Target, the UPF0102 protein CC99x_009615 from Candidatus Berkiella cookevillensis (possibly a single domain of it): MNGNYDMFTKVNKDKPFFAKKQSSLSNTKQVGDLAEKVALDFLINKGLGLLHRQFRCAMGECDLIMKEGKVIVFVEVRYKQNTSFCTPEETIHRNKQRKLIRTAEFFLQRYPDSDCRMDVISISGKQPNFNIAWIPDAFGVE

Starting binder, a 113-residue nanobody numbered sequentially rather than by an antibody scheme: DVQLVESGGGLVQPGGSLRLSCAASESDFGLFVMAWYRQGPGEQRELVAVIEGDGNTNYADSVKGRFTISRDNAKNMVYLLMSNLRPEDTAVYYCNRYDQKPWGQGTQVTVSS

The predicted pose of the binder on its target:
Amino acid sequence: MNGNYDMFTKVNKDKPFFAKKQSSLSNTKQVGDLAEKVALDFLINKGLGLLHRQFRCAMGECDLIMKEGKVIVFVEVRYKQNTSFCTPEETIHRNKQRKLIRTAEFFLQRYPDSDCRMDVISISGKQPNFNIAWIPDAFGVE
Amino acid sequence: DVQLVESGGGLVQPGGSLRLSCAASESDFGLFVMAWYRQGPGEQRELVAVIEGDGNTNYADSVKGRFTISRDNAKNMVYLLMSNLRPEDTAVYYCNRYDQKPWGQGTQVTVSS
């Protein structure tokens, strides 16, 4: 080991390369971009590789597309600043599930023999004290 | 197991150009976000450019307009075309999947007048 840990790479500390470099004043956009980076860093530390960020097509969008072994993992990132009712957030609504499934099908046209799954990363709290819930296989494509 | 081999470094004059190459051994290479990093003398490693499987790119501000990352998924290759080189571009350049370990030996680029 030689001190080349990725946690000491200045680039990861200073700038999110995948966020569009714009003068954004929106608190909601900044929070969403941060949540996506937190989710990405979390999944990379779990051993997944990054295939795509913010994939968009006519069928919908996917926040992160990752790979774990031979499985392509479509990730929905959710950030909750606060919820006063402890409503279980059951709740990737069926419409959103359907859109993500269609988006995954579109992406997979280029990789027809690949297994896939749908994961959710739910993030709450504030930097540096994020609470991260990773829900693998949160809903099925079958 | 992924092996990535960087090449194409060398000594070049300021204002010159150089193309770095990165050869990957894995058949699923075209799926991954790939990146070039660099580490100058006494400096931390920094991300220079990224390229997604579909060709979307992003660059560090210090190299925008001068460097171009590209890929050839049929050949499992990633390239970094460096133009208008400056002495501050002197570094060891590394290719890897985005934010993955371990790091290879890299390829040295030296820009000297």

The site spans target strands carrying Gly49 to His52 and Lys67, a helix carrying Leu40 and Ile44, and loops carrying Phe17, Phe18 and Tyr111. Binder Val33 makes a backbone hydrogen bond with target Leu50, and binder Asp28 forms a salt bridge with target Lys67. No binder here has been made or assayed; all structures and binding effects are computed. Each step is compared with the parent, the best design up to that point.

Step 1 makes Y98N in CDR3, where the tyrosine packs against target Phe18, Leu40, Ile44 and Leu50. Once this mutation is made, the predicted interaction is undermined. The pose shifts, and asparagine only grazes target Phe17, Leu40, Ile44 and Leu50. A small polar amide probably suits this hydrophobic patch poorly.

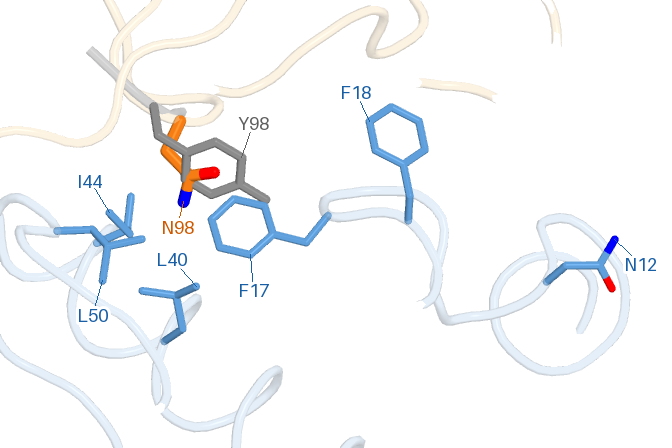
Y98N near target Phe18, Leu40, Ile44 and Leu50, with the old side chain gray, the new one orange and target residues blue. Only one of the repeated predictions is pictured each time, with dashes for its possible hydrogen bonds; the discussion ignores those that don't recur across predictions.

Step 2 makes G53Y in CDR2, at a glycine with no persistent target contact. Our model estimates that it diminishes binding. The tyrosine reaches target His52, Phe107 and Arg110, but the binder moves and its Asp54 loses a hydrogen bond to target His52. The added bulk may cost more in fit than it gains in contact.

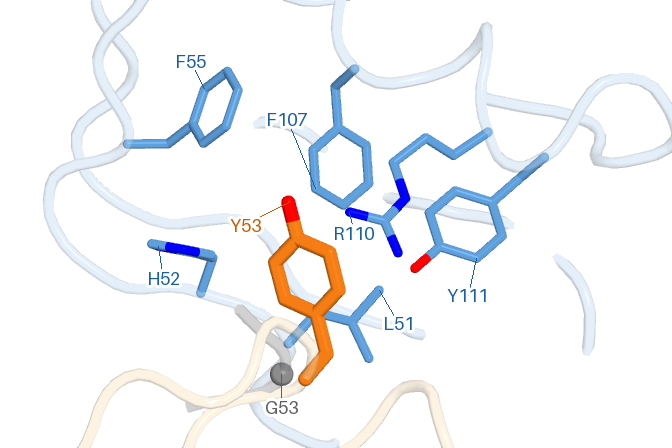
G53Y near target His52, Phe107 and Arg110.

Step 3 makes F32V in CDR1, replacing a ring that rests on target Gly49, Leu51 and Lys67. The predicted effect is to weaken binding greatly. No reliable pose emerges. Valine is plausibly too short to cover the surface left open by the target's glycine.

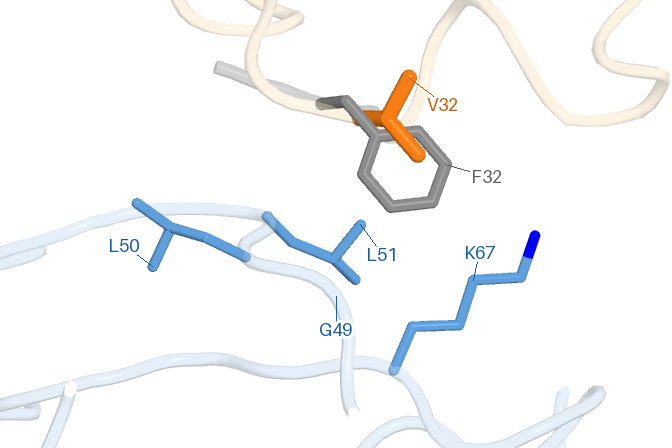
F32V near target Gly49, Leu51 and Lys67.

Step 4 makes Y98V, replacing the tyrosine that lies on target Phe18, Leu40, Ile44 and Leu50. On balance, predicted binding is about the same, and the parent is retained. Valine keeps only target Leu50, while a shifted pose brings framework Ala60 onto target Phe18. That contact and valine's nonpolar character may offset the missing ring.

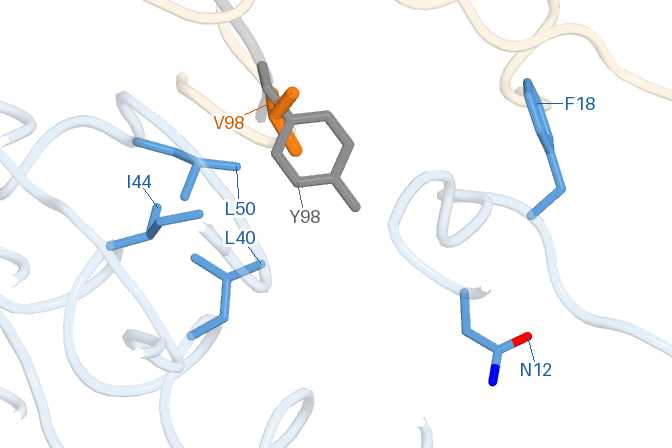
Y98V near target Phe18, Leu40, Ile44 and Leu50.

Step 5 makes F32M, at the phenylalanine contacting target Gly49, Leu51 and Lys67. The modelled comparison gives a large advantage to the parent. The variant cannot be placed with confidence. Since methionine is long and nonpolar, the position seems to need a flat, rigid ring as well as hydrophobicity.

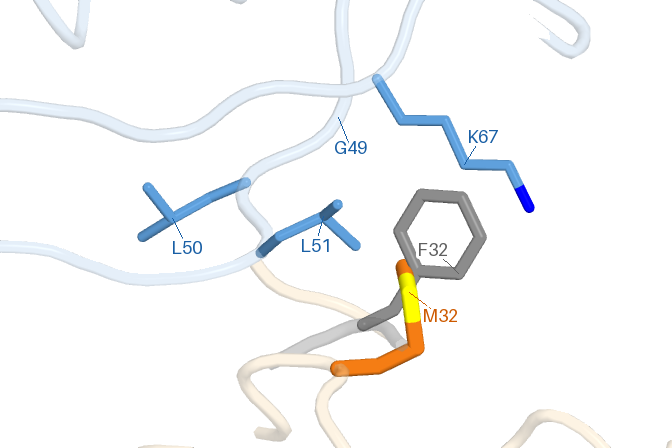
F32M near target Gly49, Leu51 and Lys67.

Step 6 makes F32E, substituting an acid for the same ring on target Gly49, Leu51 and Lys67. With this mutation, the computed interaction is weakened. Glutamate merely brushes target Gly49, Leu50 and Leu51 in a displaced pose, with no salt bridge to target Lys67. Loss of the ring is again the likely cause, although the contacts do not explain why glutamate costs less than valine or methionine.

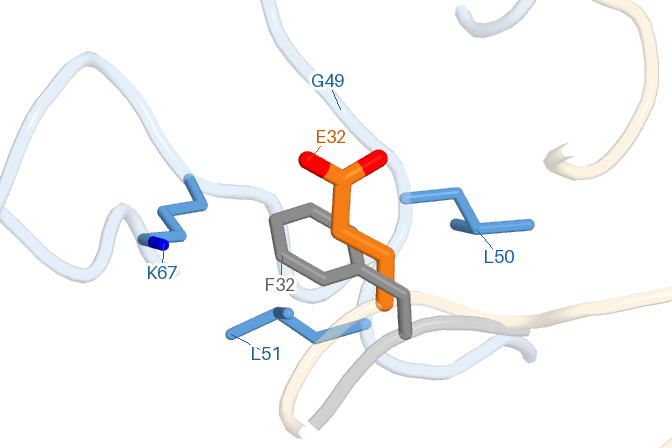
F32E near target Gly49, Leu50, Leu51 and Lys67.

Step 7 makes D54L in CDR2, where the aspartate hydrogen-bonds to target His52. Our model estimates that it boosts binding, and the variant becomes the parent. The pose adjusts and leucine packs against target Arg110, while binder Tyr98 leaves target Phe18. Nonpolar contact along the arginine side chain may be worth more than the hydrogen bond, which must compete with water.

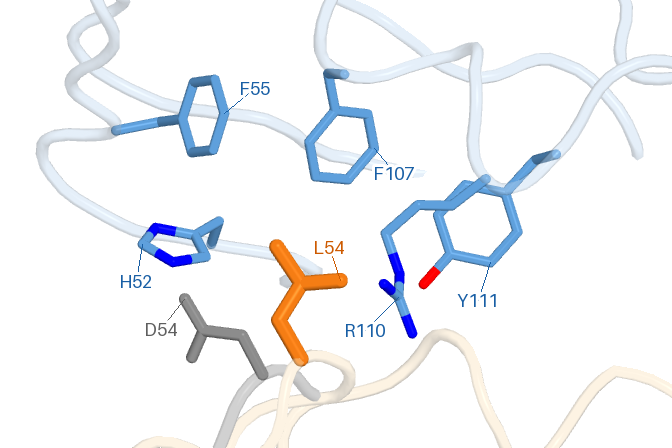
D54L near target His52, Phe107 and Arg110.

Step 8 combines G53S and Y98R. In the parent, binder Gly53 skims target Leu51, and binder Tyr98 lies against target Phe17 and Leu50. Together the mutations are predicted to weaken binding severely. No dependable pose is found. A charge in the hydrophobic patch or crowding at the former glycine could be responsible, but their effects cannot be separated.

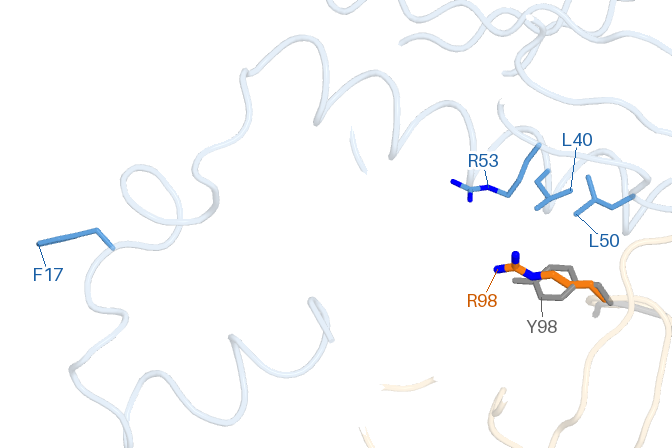
Y98R near target Phe17, Leu40 and Leu50.

Step 9 makes L31M in CDR1, where leucine contacts target Leu51, Lys67 and Tyr111. The computed result is improved binding, and the mutation is carried forward. Methionine preserves these contacts and adds target Ile72. Its longer, flexible chain probably reaches further into the hydrophobic recess without disturbing the rest of the interface.

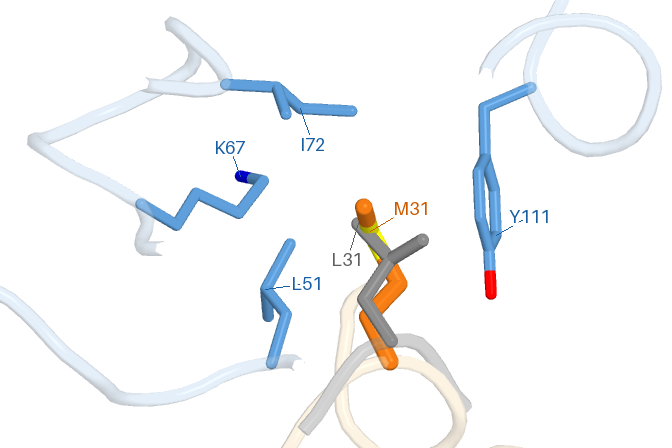
L31M near target Leu51, Lys67, Ile72 and Tyr111.

Step 10 makes Y98G, removing a side chain that now packs on target Phe17, Leu40, Ile44 and Leu50. Predicted binding favors the parent by a wide margin. Glycine has only glancing contact with target Ile44, and the pose changes, although binder Gln100 gains a hydrogen bond to that residue's backbone. Unlike valine, glycine offers no nonpolar cover for target Leu50, and it may also loosen CDR3.

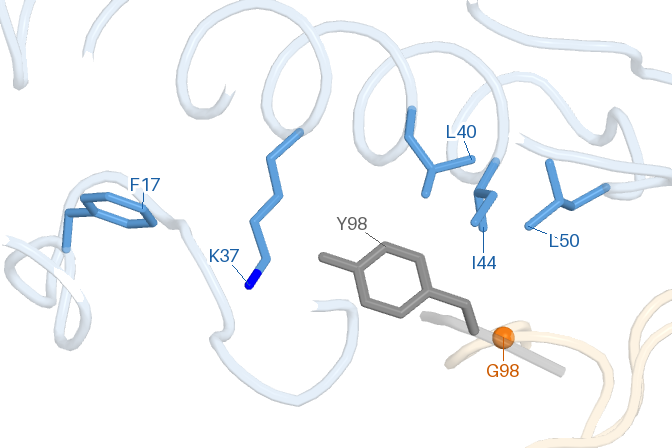
Y98G near target Phe17, Leu40, Ile44 and Leu50.

Step 11 combines V33N in CDR1 with Y59M in CDR2. Binder Val33 packs on target Phe17, Leu50 and Leu51 beside its backbone bond, whereas binder Tyr59 hardly reaches target Phe18. Once both mutations are made, the predicted interaction is badly undermined. No credible pose results. Placing a polar amide at the hydrophobic center is the likelier cause, but neither mutation is examined alone.

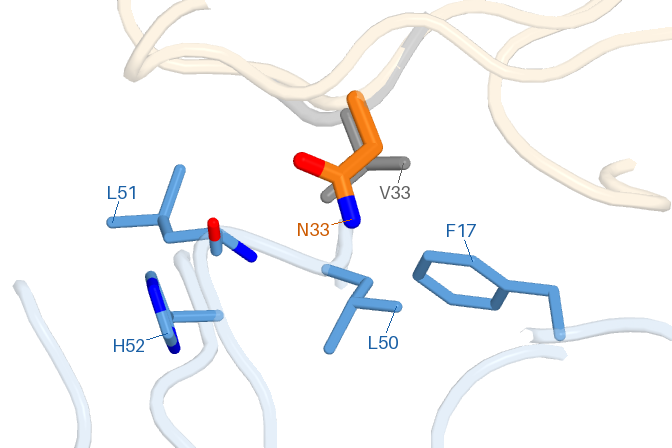
V33N near target Phe17, Leu50 and Leu51.

Step 12 makes L54K, at a leucine now touching target His52 and Arg110. Our model estimates that it reduces binding. The binder shifts, and lysine keeps target His52 but loses target Arg110. Repulsion between the positive charges is plausible, and since aspartate also trails leucine, a nonpolar side chain appears to suit this position.

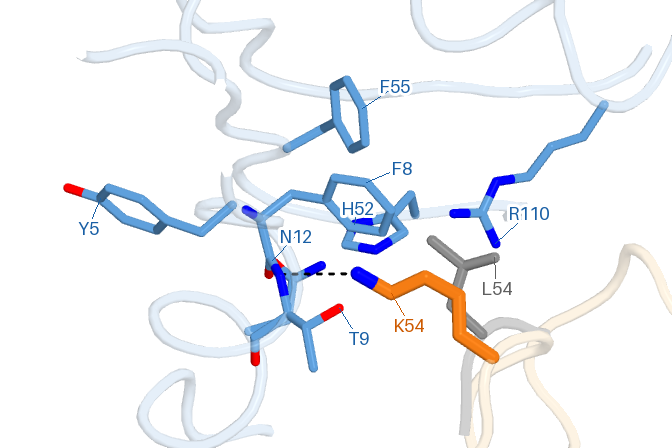
L54K near target His52, Phe55 and Arg110.

Step 13 makes Y59R, at the tyrosine that grazes target Phe18. The mutation is predicted to leave binding essentially as it is, and it is not adopted. Arginine makes equally marginal contact, suggesting a peripheral position that tolerates very different chemistry.

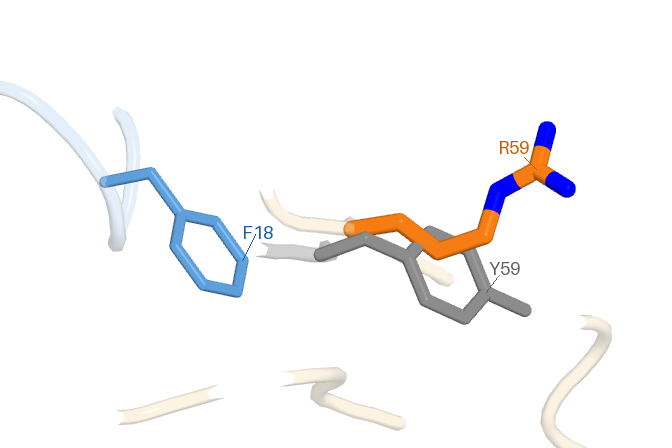
Y59R near target Phe18.

Step 14 combines N56G in CDR2 with R97G in CDR3. Binder Asn56 hydrogen-bonds to target Asp6, while binder Arg97 has no lasting target contact. The modelled outcome is improved binding, and the double mutant becomes the parent. Binder Gly56 makes no stable contact, but binder Gly97 forms a backbone hydrogen bond to target Lys15. In the altered pose, binder Asn96, Leu47 and Leu54 gain packing on target Lys15, Pro16 and Phe107, respectively. Binder Asp99 leaves target Ile44 and no longer sits near the like-charged target Asp41. The glycines may let the loops settle more closely, although neither can be credited individually.

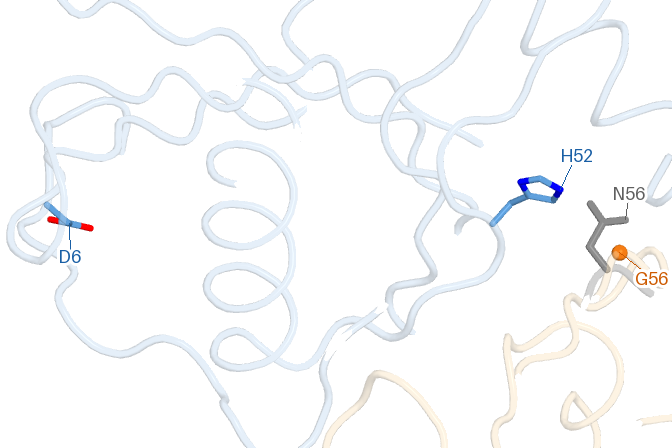
N56G near target Asp6 and His52.

Step 15 makes D99H in CDR3, where the aspartate has a backbone hydrogen bond to target Lys15. The predicted advantage goes to the parent. Histidine retains that bond, but binder Gln100 loses its hydrogen bond to the backbone of target Ile44. That loss, and perhaps the removal of a negative charge near the lysine, could account for the decline.

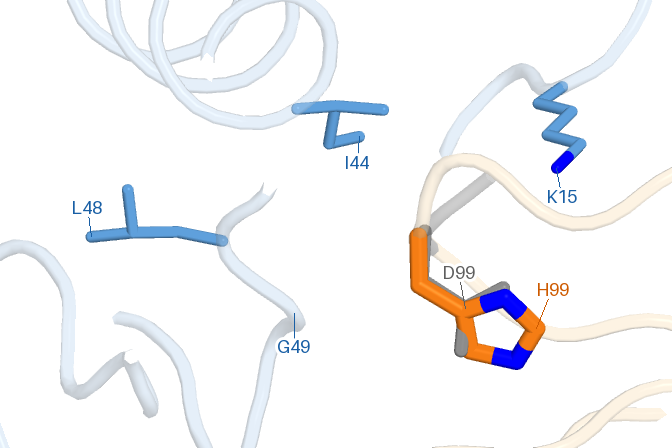
D99H near target Lys15 and Ile44.

The best design is that of step 14, carrying L31M, D54L, N56G and R97G. Its interface is modelled with confidence, and its predicted binding far exceeds that of the starting nanobody.

Final sequence: DVQLVESGGGLVQPGGSLRLSCAASESDFGMFVMAWYRQGPGEQRELVAVIEGLGGTNYADSVKGRFTISRDNAKNMVYLLMSNLRPEDTAVYYCNGYDQKPWGQGTQVTVSS

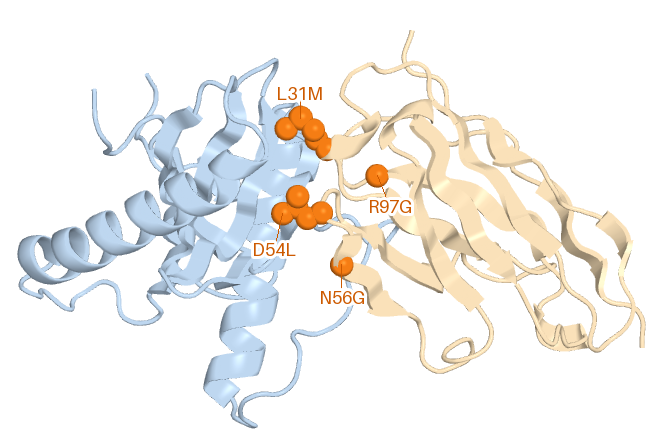
The final complex, with the target pale blue, the binder pale orange and side chains that differ from the start as orange spheres.

The predictions favor a binder that covers the target's Gly49–Leu51 strand with hydrophobic side chains and hydrogen-bonds to its backbone. In CDR1, this means methionine at 31 to reach target Ile72, phenylalanine at 32 over target Gly49 and Leu51, and probably valine at 33 against target Leu50. Binder position 98 needs nonpolar contact with target Leu50, which tyrosine provides and valine matched in the starting design. Binder position 54 prefers leucine against target Phe107 and Arg110.

Around this core, the models favor the paired glycines at binder positions 56 and 97 and aspartate over histidine at 99, with CDR3 engaging target Lys15. Binder Asp28 and Glu52 keep polar contacts with target Lys67 and His52, though neither was varied, and binder position 59 appears permissive. The changes predicted to be best avoided are loss of the binder's ring at 32, asparagine or glycine at 98, a bulky ring at 53 and a charge at 54.